A nanobody against a DUF4286 domain-containing protein

The nanobody covers a patch where a helix, a short loop and a strand meet on a DUF4286 domain-containing protein from Bacteroidota. The surface mixes aromatic and aliphatic side chains with charged ones. All structures and binding outcomes here come from computation, and none has been measured.

Target sequence: MNKPGTNEANSSRDEEVAIIYNLTVKVDPFIADRWLQWLLEEHAPEIVKTGCFTDFKVVRLLEVDDSEGPTFAIQYHAASKADYNRYNEIYAADMRKKSFDKWGDRFLAFRSVMQVVK

Starting nanobody: QVQLVESGGGSVQAGGSLRLSCAASGTLSNIDAMGWFRQAPGKEREGVAALNTINGKTYYADSVKGRFTVSLDNAKNTVYLQMNSLKPEDTALYYCAASDLEFGARLIPELYNYWGQGTQVTVSA

In silico complex, binder last:
Amino acid sequence: MNKPGTNEANSSRDEEVAIIYNLTVKVDPFIADRWLQWLLEEHAPEIVKTGCFTDFKVVRLLEVDDSEGPTFAIQYHAASKADYNRYNEIYAADMRKKSFDKWGDRFLAFRSVMQVVK
Amino acid sequence: QVQLVESGGGSVQAGGSLRLSCAASGTLSNIDAMGWFRQAPGKEREGVAALNTINGKTYYADSVKGRFTVSLDNAKNTVYLQMNSLKPEDTALYYCAASDLEFGARLIPELYNYWGQGTQVTVSA
């Protein structure tokens, strides 16, 4: 009983590895509304415009300690690891600099690079 | 993996100066903060000085402002702590630390996930 040939591995490999680049961000309560407006209107769209991601989703975390500000998760969807790697190599530092220059120490972000499983 | 190696510690009389160095190696592209912490015998580890590696902004504990300066040499991947006007209260084991969290270089030890072995600073009265 023969298995199909080797050609199919090359054409479907990138399609099988979707990536979510996730930032979990706690934001100083005194800037949270302005930060969210900036994120939705300027920053996240600019990140998607690099061509490395297809879209983004923003959610607010519930049932967490909000005493020092709300927590959001921003999820950028990349079609492949190669797309994420290109973002990380070419654009990521500049985008982080924009965040630090505008907001300073008024936010804290944890980065996760996740492979879509289902 | 990030490795941090401190050097430059030693003994000095009060009023003197020392310069600590922290050579960083490994995967540094995601390190957004580096800093110095210290621990005196019988005390909790405390933040001394830190910098944001992306925009160069610096932060200092009140107890060292005006006396200590943190700086980064990107070409050598080395962070320095220039310590002037040293006091006996500055005696401690000094640690270099780095973080891959995205934040504005806070002086909170729990936000740092890479640590050096420490270098001893002893200031005699």
């Amino acid at each position: 009983m023969n298995k199909p040939g080797t050609n199919e591995a090359n054409s479907s490999r990138d399609e099988e590895v979707a990536i979510i680049y996730n930032l979990t961000v706690k934001v100083d309560p005194f800037i949270a509304d302005r930060w969210l407006q900036w994120l939705l209107e300027e920053h996240a769209p600019e990140i998607v415009k690099t061509g490395c991601f297809t879209d983004f989703k923003v959610v607010r975390l519930l049932e967490v300690d909000d005493s020092e500000g709300p927590t959001f998760a921003i999820q950028y969807h990349a079609a492949s690891k190669a797309d994420y790697n290109r973002y990380n190599e070419i654009y990521a530092a500049d985008m982080r600099k924009k965040s630090f220059d505008k907001w300073g120490d008024r936010f804290l972000a944890f980065r996760s690079v996740m492979q879509v499983v289902k | 993996q990030v490795q941090l190696v401190e050097s430059g510690g030693g003994s000095v009389q009060a009023g003197g100066s020392l310069r600590l160095s922290c050579a960083a190696s490994g995967t540094l592209s995601n390190i957004d903060a580096m800093g110095w912490f210290r621990q005196a015998p019988g005390k909790e580890r405390e933040g001394v000085a830190a910098l944001n590696t992306i925009n160069g902004k610096t932060y200092y504990a009140d107890s060292v402002k005006g006396r200590f300066t943190v700086s980064l040499d990107n070409a050598k991947n080395t962070v320095y702590l220039q310590m002037n006007s040293l006091k006996p209260e500055d005696t401690a084991l000094y640690y270099c630390a780095a973080s891959d969290l995205e934040f504005g270089a806070r002086l909170i030890p729990e936000l740092y996930n890479y640590w050096g072995q420490g270098t001893q600073v002893t200031v005699s009265a």

Residues are numbered sequentially along each chain, not by an antibody scheme. The target's helix presents R96, K97 and F100, its loop G104 and D105, and its strand L108 through R111. All substitutions are in the binder, and each design is built on and compared with the running best, initially the starting nanobody.

Design 1 combines D32N in CDR1 with F103D and G104E in CDR3. Binder D32 forms salt bridges with target R96 and R111, F103 rests on target L108, and G104 grazes the target's loop. Computed binding goes down sharply. The model finds no reliable pose, so the cause cannot be traced to one substitution.

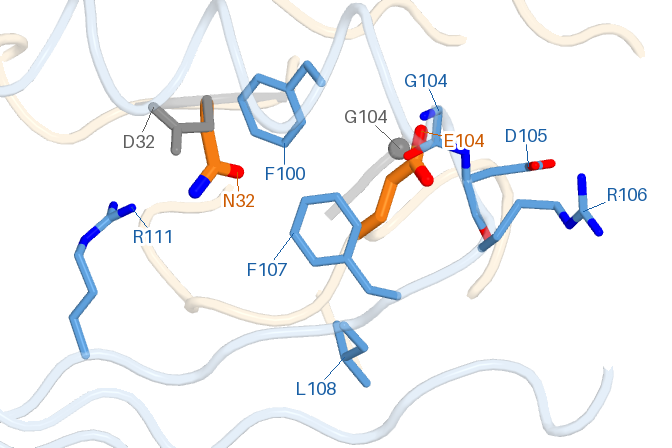
D32N and G104E near target F100, D105 and R111, with the variant laid onto the earlier pose, old side chains gray, new ones orange and target residues blue. Dashes in these pictures mark polar contacts in a single prediction; the text counts only contacts that most of the models share.

Design 2 makes N30R, I54V and R106I, one in each CDR. Binder N30 hydrogen-bonds through its backbone to target R111, I54 lies against target K97 and F100, and R106 hydrogen-bonds to the backbone of target D105. Predicted binding is greatly reduced. The pose is uncertain, though an arginine near the target's own arginines is one plausible liability.

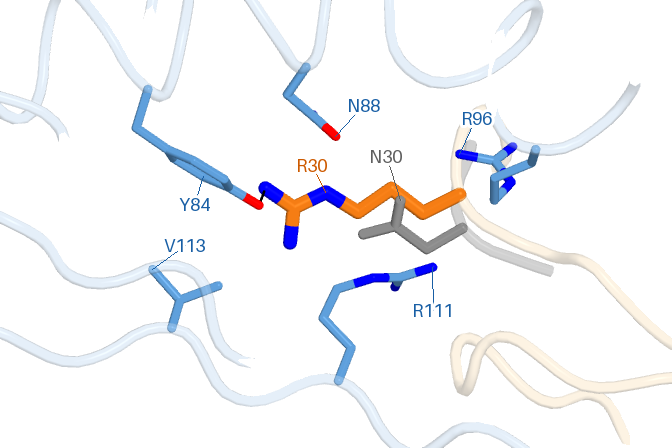
N30R with target N88, R96 and R111.

Design 3 introduces N30P, D100F and G104L. Binder N30 and D100 both make backbone hydrogen bonds to target R111, while G104 skims the target's loop. Again computed binding goes far down. With no dependable pose, backbone strain from proline and crowding by the larger side chains remain guesses.

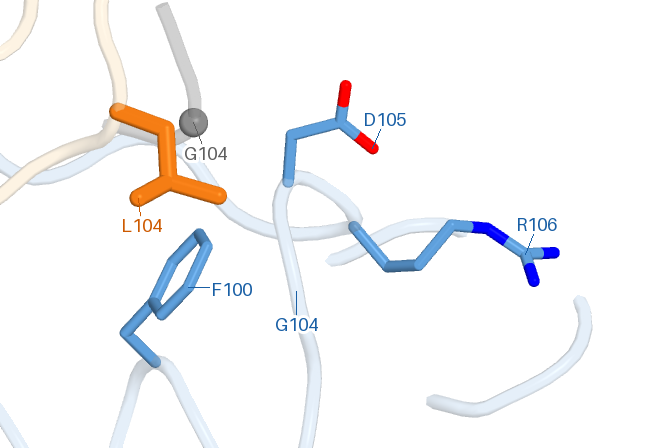
G104L with target F100, G104 and D105.

Design 4 tests D32N alone, neutralizing the aspartate that pairs with target R96 and R111 and touches target F100. Predicted binding is reduced, and the model cannot place the binder with confidence. Asparagine is about the same size, so the charge probably matters in this arrangement of the loops.

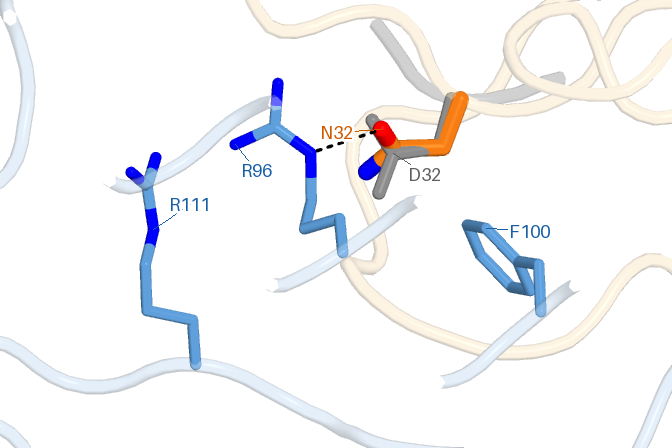
D32N with target R96, F100 and R111.

Design 5 makes F103Q, replacing the CDR3 ring that rests on target L108. Computed binding goes up, and this becomes the running best. Q103 still touches L108. Binder I54 now reaches target R96, and binder E102 lies against target R111 while leaving target F107. A more flexible, polar side chain may let its neighbours settle better.

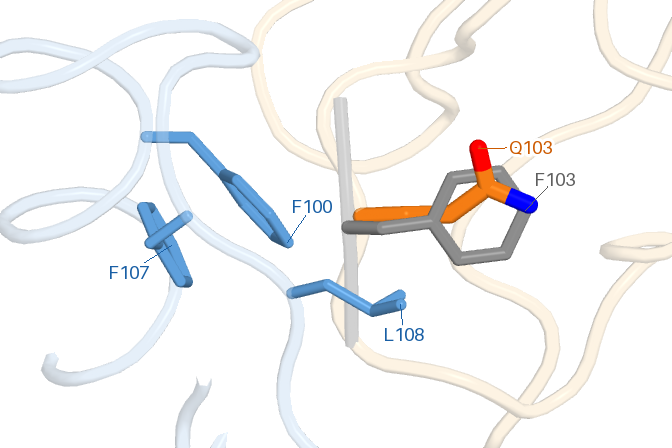
F103Q with target F100, F107 and L108.

Design 6 combines I54W, Q103W and R106K. Binder I54 sits on target R96, K97 and F100, Q103 on target L108, and R106 at target D105. The result is a large reduction in predicted binding. No credible pose emerges; the tryptophans may be too bulky, but their effects are not separated here.

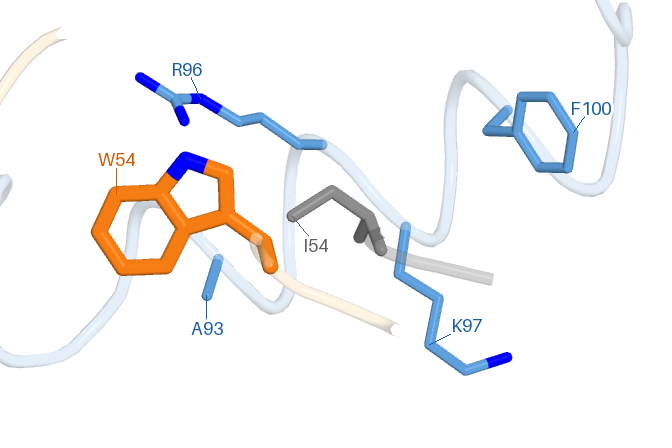
I54W with target A93, R96, K97 and F100.

Design 7 makes I108P at a CDR3 position with no lasting target contact. Computed binding goes down. The proline also stays clear of the target, while binder I54 loses touch with target R96. An indirect effect on loop shape is possible.

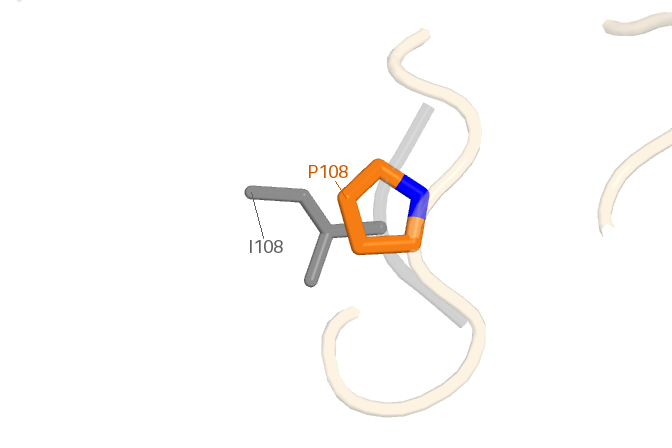
I108P, with no target residue close enough to draw.

Design 8 applies D32N to the running best, which now carries Q103. The aspartate still pairs with target R96 and R111. Predicted binding is much reduced, with no trustworthy pose. Q103 evidently does not make up for the lost charge.

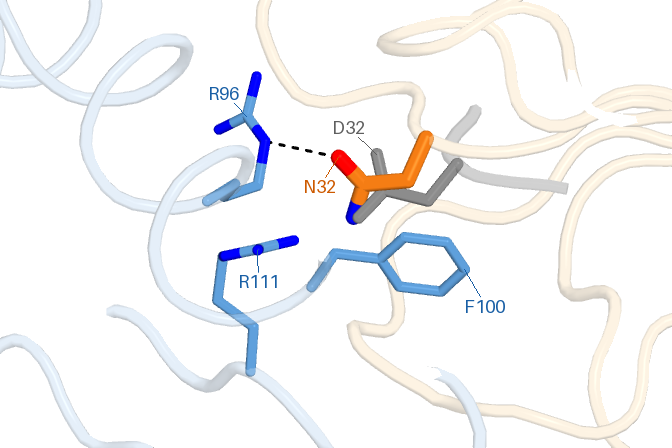
D32N beside target R96, F100 and R111.

Design 9 makes A105G, removing a CDR3 methyl group that has no persistent contact with the target. Predicted binding is improved, and G105 joins Q103 in the running best. Glycine makes no steady contact either, so the contacts do not explain the gain. Added backbone freedom may help the loop fit.

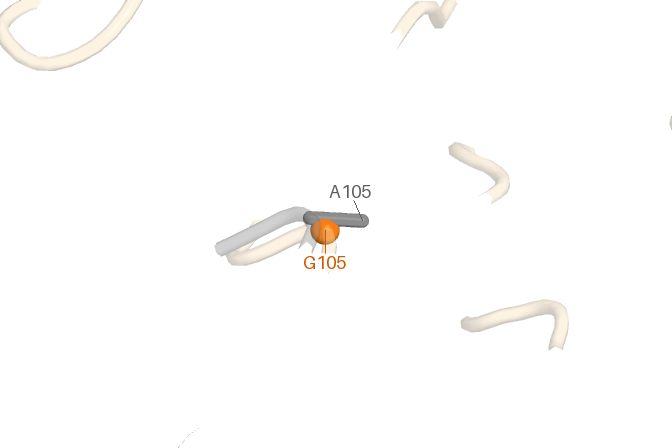
A105G, with no target residue near enough to show.

Design 10 makes D32N alongside Q103 and G105, again removing the charge that meets target R96 and R111. Computed binding goes down steeply, and the pose is unresolved. This binding arrangement still appears to depend on the aspartate.

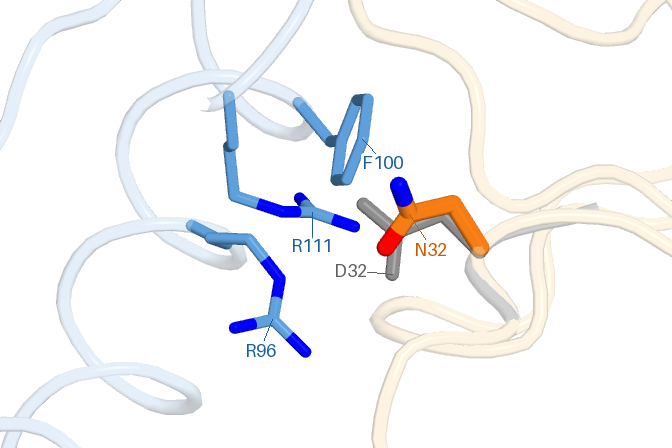
D32N near target R96, F100 and R111, with the variant laid onto the earlier pose.

Design 11 isolates I54W, at the CDR2 residue lying on target R96, K97 and F100. Predicted binding is strongly reduced. Tryptophan touches the same residues, and new contacts appear elsewhere, including binder K57 on target F100. However, binder S29 and N30 lose their backbone hydrogen bonds to target R96 and R111, respectively. The large ring probably pushes CDR1 out of position.

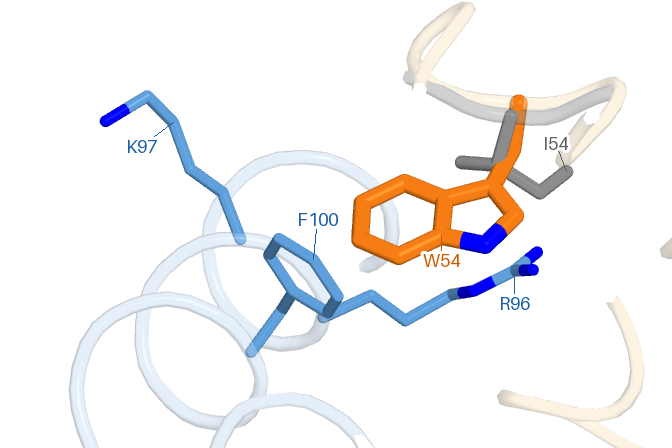
I54W with target R96, K97 and F100, the old binder laid onto the new pose.

Design 12 isolates R106K. The binder's arginine lies against target D105 and hydrogen-bonds to its backbone. Predicted binding is essentially unchanged, and the running best keeps arginine. Lysine preserves both interactions, likely because it too is long and positive. Binder Y59 gains a hydrogen bond to the D105 backbone, while binder S29 loses its bond to target R96.

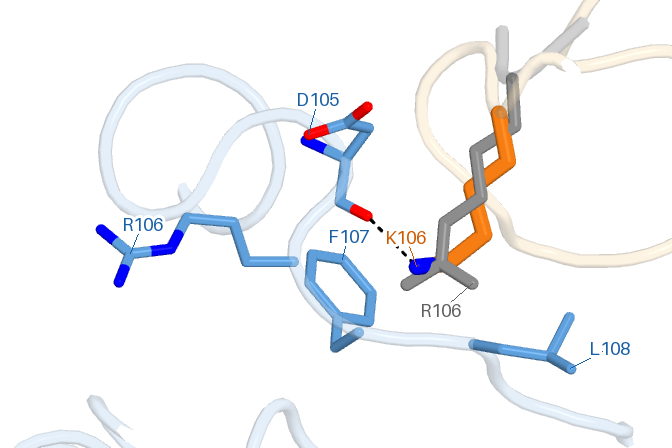
R106K with target D105, F107 and L108.

Design 13 combines S29D, G104N and R106Q. Binder S29 bonds through its backbone to target R96, G104 brushes the target's loop, and R106 holds target D105. Computed binding goes down. D29 keeps the backbone bond and N104 settles against target G104 and D105, but Q106 only grazes the target. Losing the hydrogen bond at 106 may contribute, although no substitution is isolated.

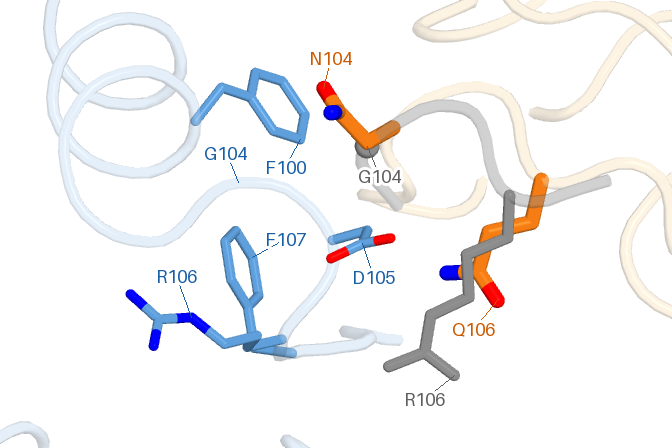
G104N and R106Q with target F100, G104, D105 and F107.

Design 14 makes E102F. This CDR3 glutamate forms a salt bridge with target R111, touches target R96, and pairs its backbone with that of target A109. Predicted binding is reduced by a wide margin. The ring nestles among target L23, F100 and F107, and binder D100 takes up a salt bridge with R111. But the backbone pairing disappears, as does binder D32's salt bridge with R96. The added hydrophobic contact apparently cannot repay these losses.

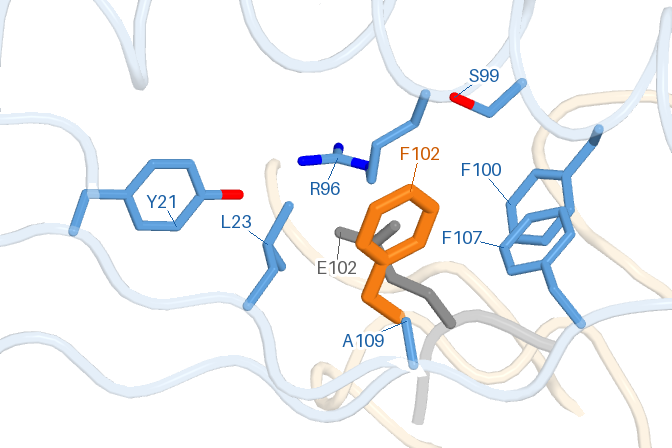
E102F with target L23, R96, F100, F107 and A109.

Design 15 makes D32K, reversing the charge that faces target R96 and R111. Computed binding goes down heavily, and no convincing pose is found. Repulsion between the lysine and the arginines is the likely reason.

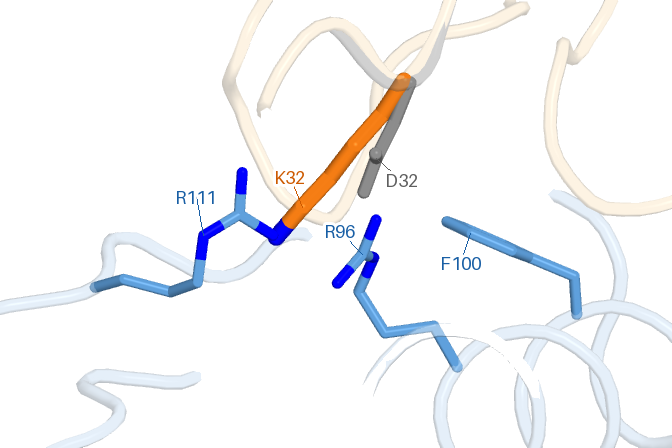
D32K near target R96, F100 and R111, with the variant laid onto the earlier pose.

Design 16 combines S29T, D32N and E102M. Binder S29 bonds through its backbone to target R96, D32 pairs with target R96 and R111, and E102 binds target R111 and the A109 backbone. Computed binding goes up, making this the running best. The pose shifts. T29 keeps the backbone bond, N32 hydrogen-bonds to R96, and M102 lies on target L108 and F110. Binder Q103 now pairs backbones with A109, and binder L101 with R111, as though CDR3 has slid along the strand by one residue. These hydrogen bonds may make the acidic side chains dispensable, which would explain why N32 is tolerated here. No single substitution can take the credit.

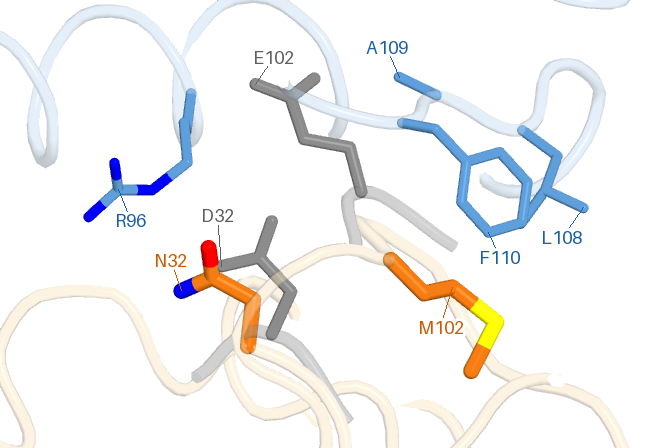
E102M and D32N with target R96, L108, A109 and F110, the old binder laid onto the new pose.

Design 16 is the best overall, carrying S29T, D32N, E102M, F103Q and A105G. Its predicted binding is greatly improved over the start, and its interface is modelled with confidence.

Final nanobody: QVQLVESGGGSVQAGGSLRLSCAASGTLTNINAMGWFRQAPGKEREGVAALNTINGKTYYADSVKGRFTVSLDNAKNTVYLQMNSLKPEDTALYYCAASDLMQGGRLIPELYNYWGQGTQVTVSA

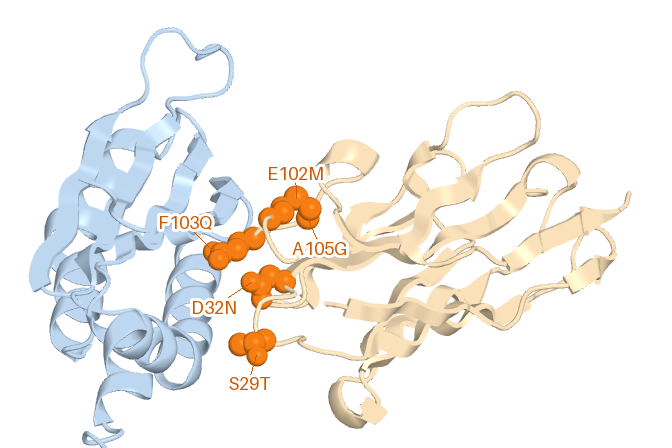
The whole final complex, with the target pale blue, the binder pale orange and side chains that differ from the start as orange spheres.

The predictions favor a binder whose CDR3 backbone pairs with the target's strand, through binder 101 at target R111 and binder 103 at target A109. In the final pose, methionine at binder 102 covers target L108 and F110, and glutamine at 103 lies against target R96 and F100. Binder T29 and N32 hydrogen-bond to R96, a mid-sized hydrophobic residue at 54 rests on the helix, and Y59 holds target D105. Glycine is preferred to alanine at binder 105, and either arginine or lysine serves at 106 in the earlier pose.

The predictions disfavor tryptophan at binder 54, phenylalanine at 102, proline at 108 and lysine at 32. Neutralizing D32 alone is also disfavored: asparagine there is favored only together with T29 and M102, in the shifted pose.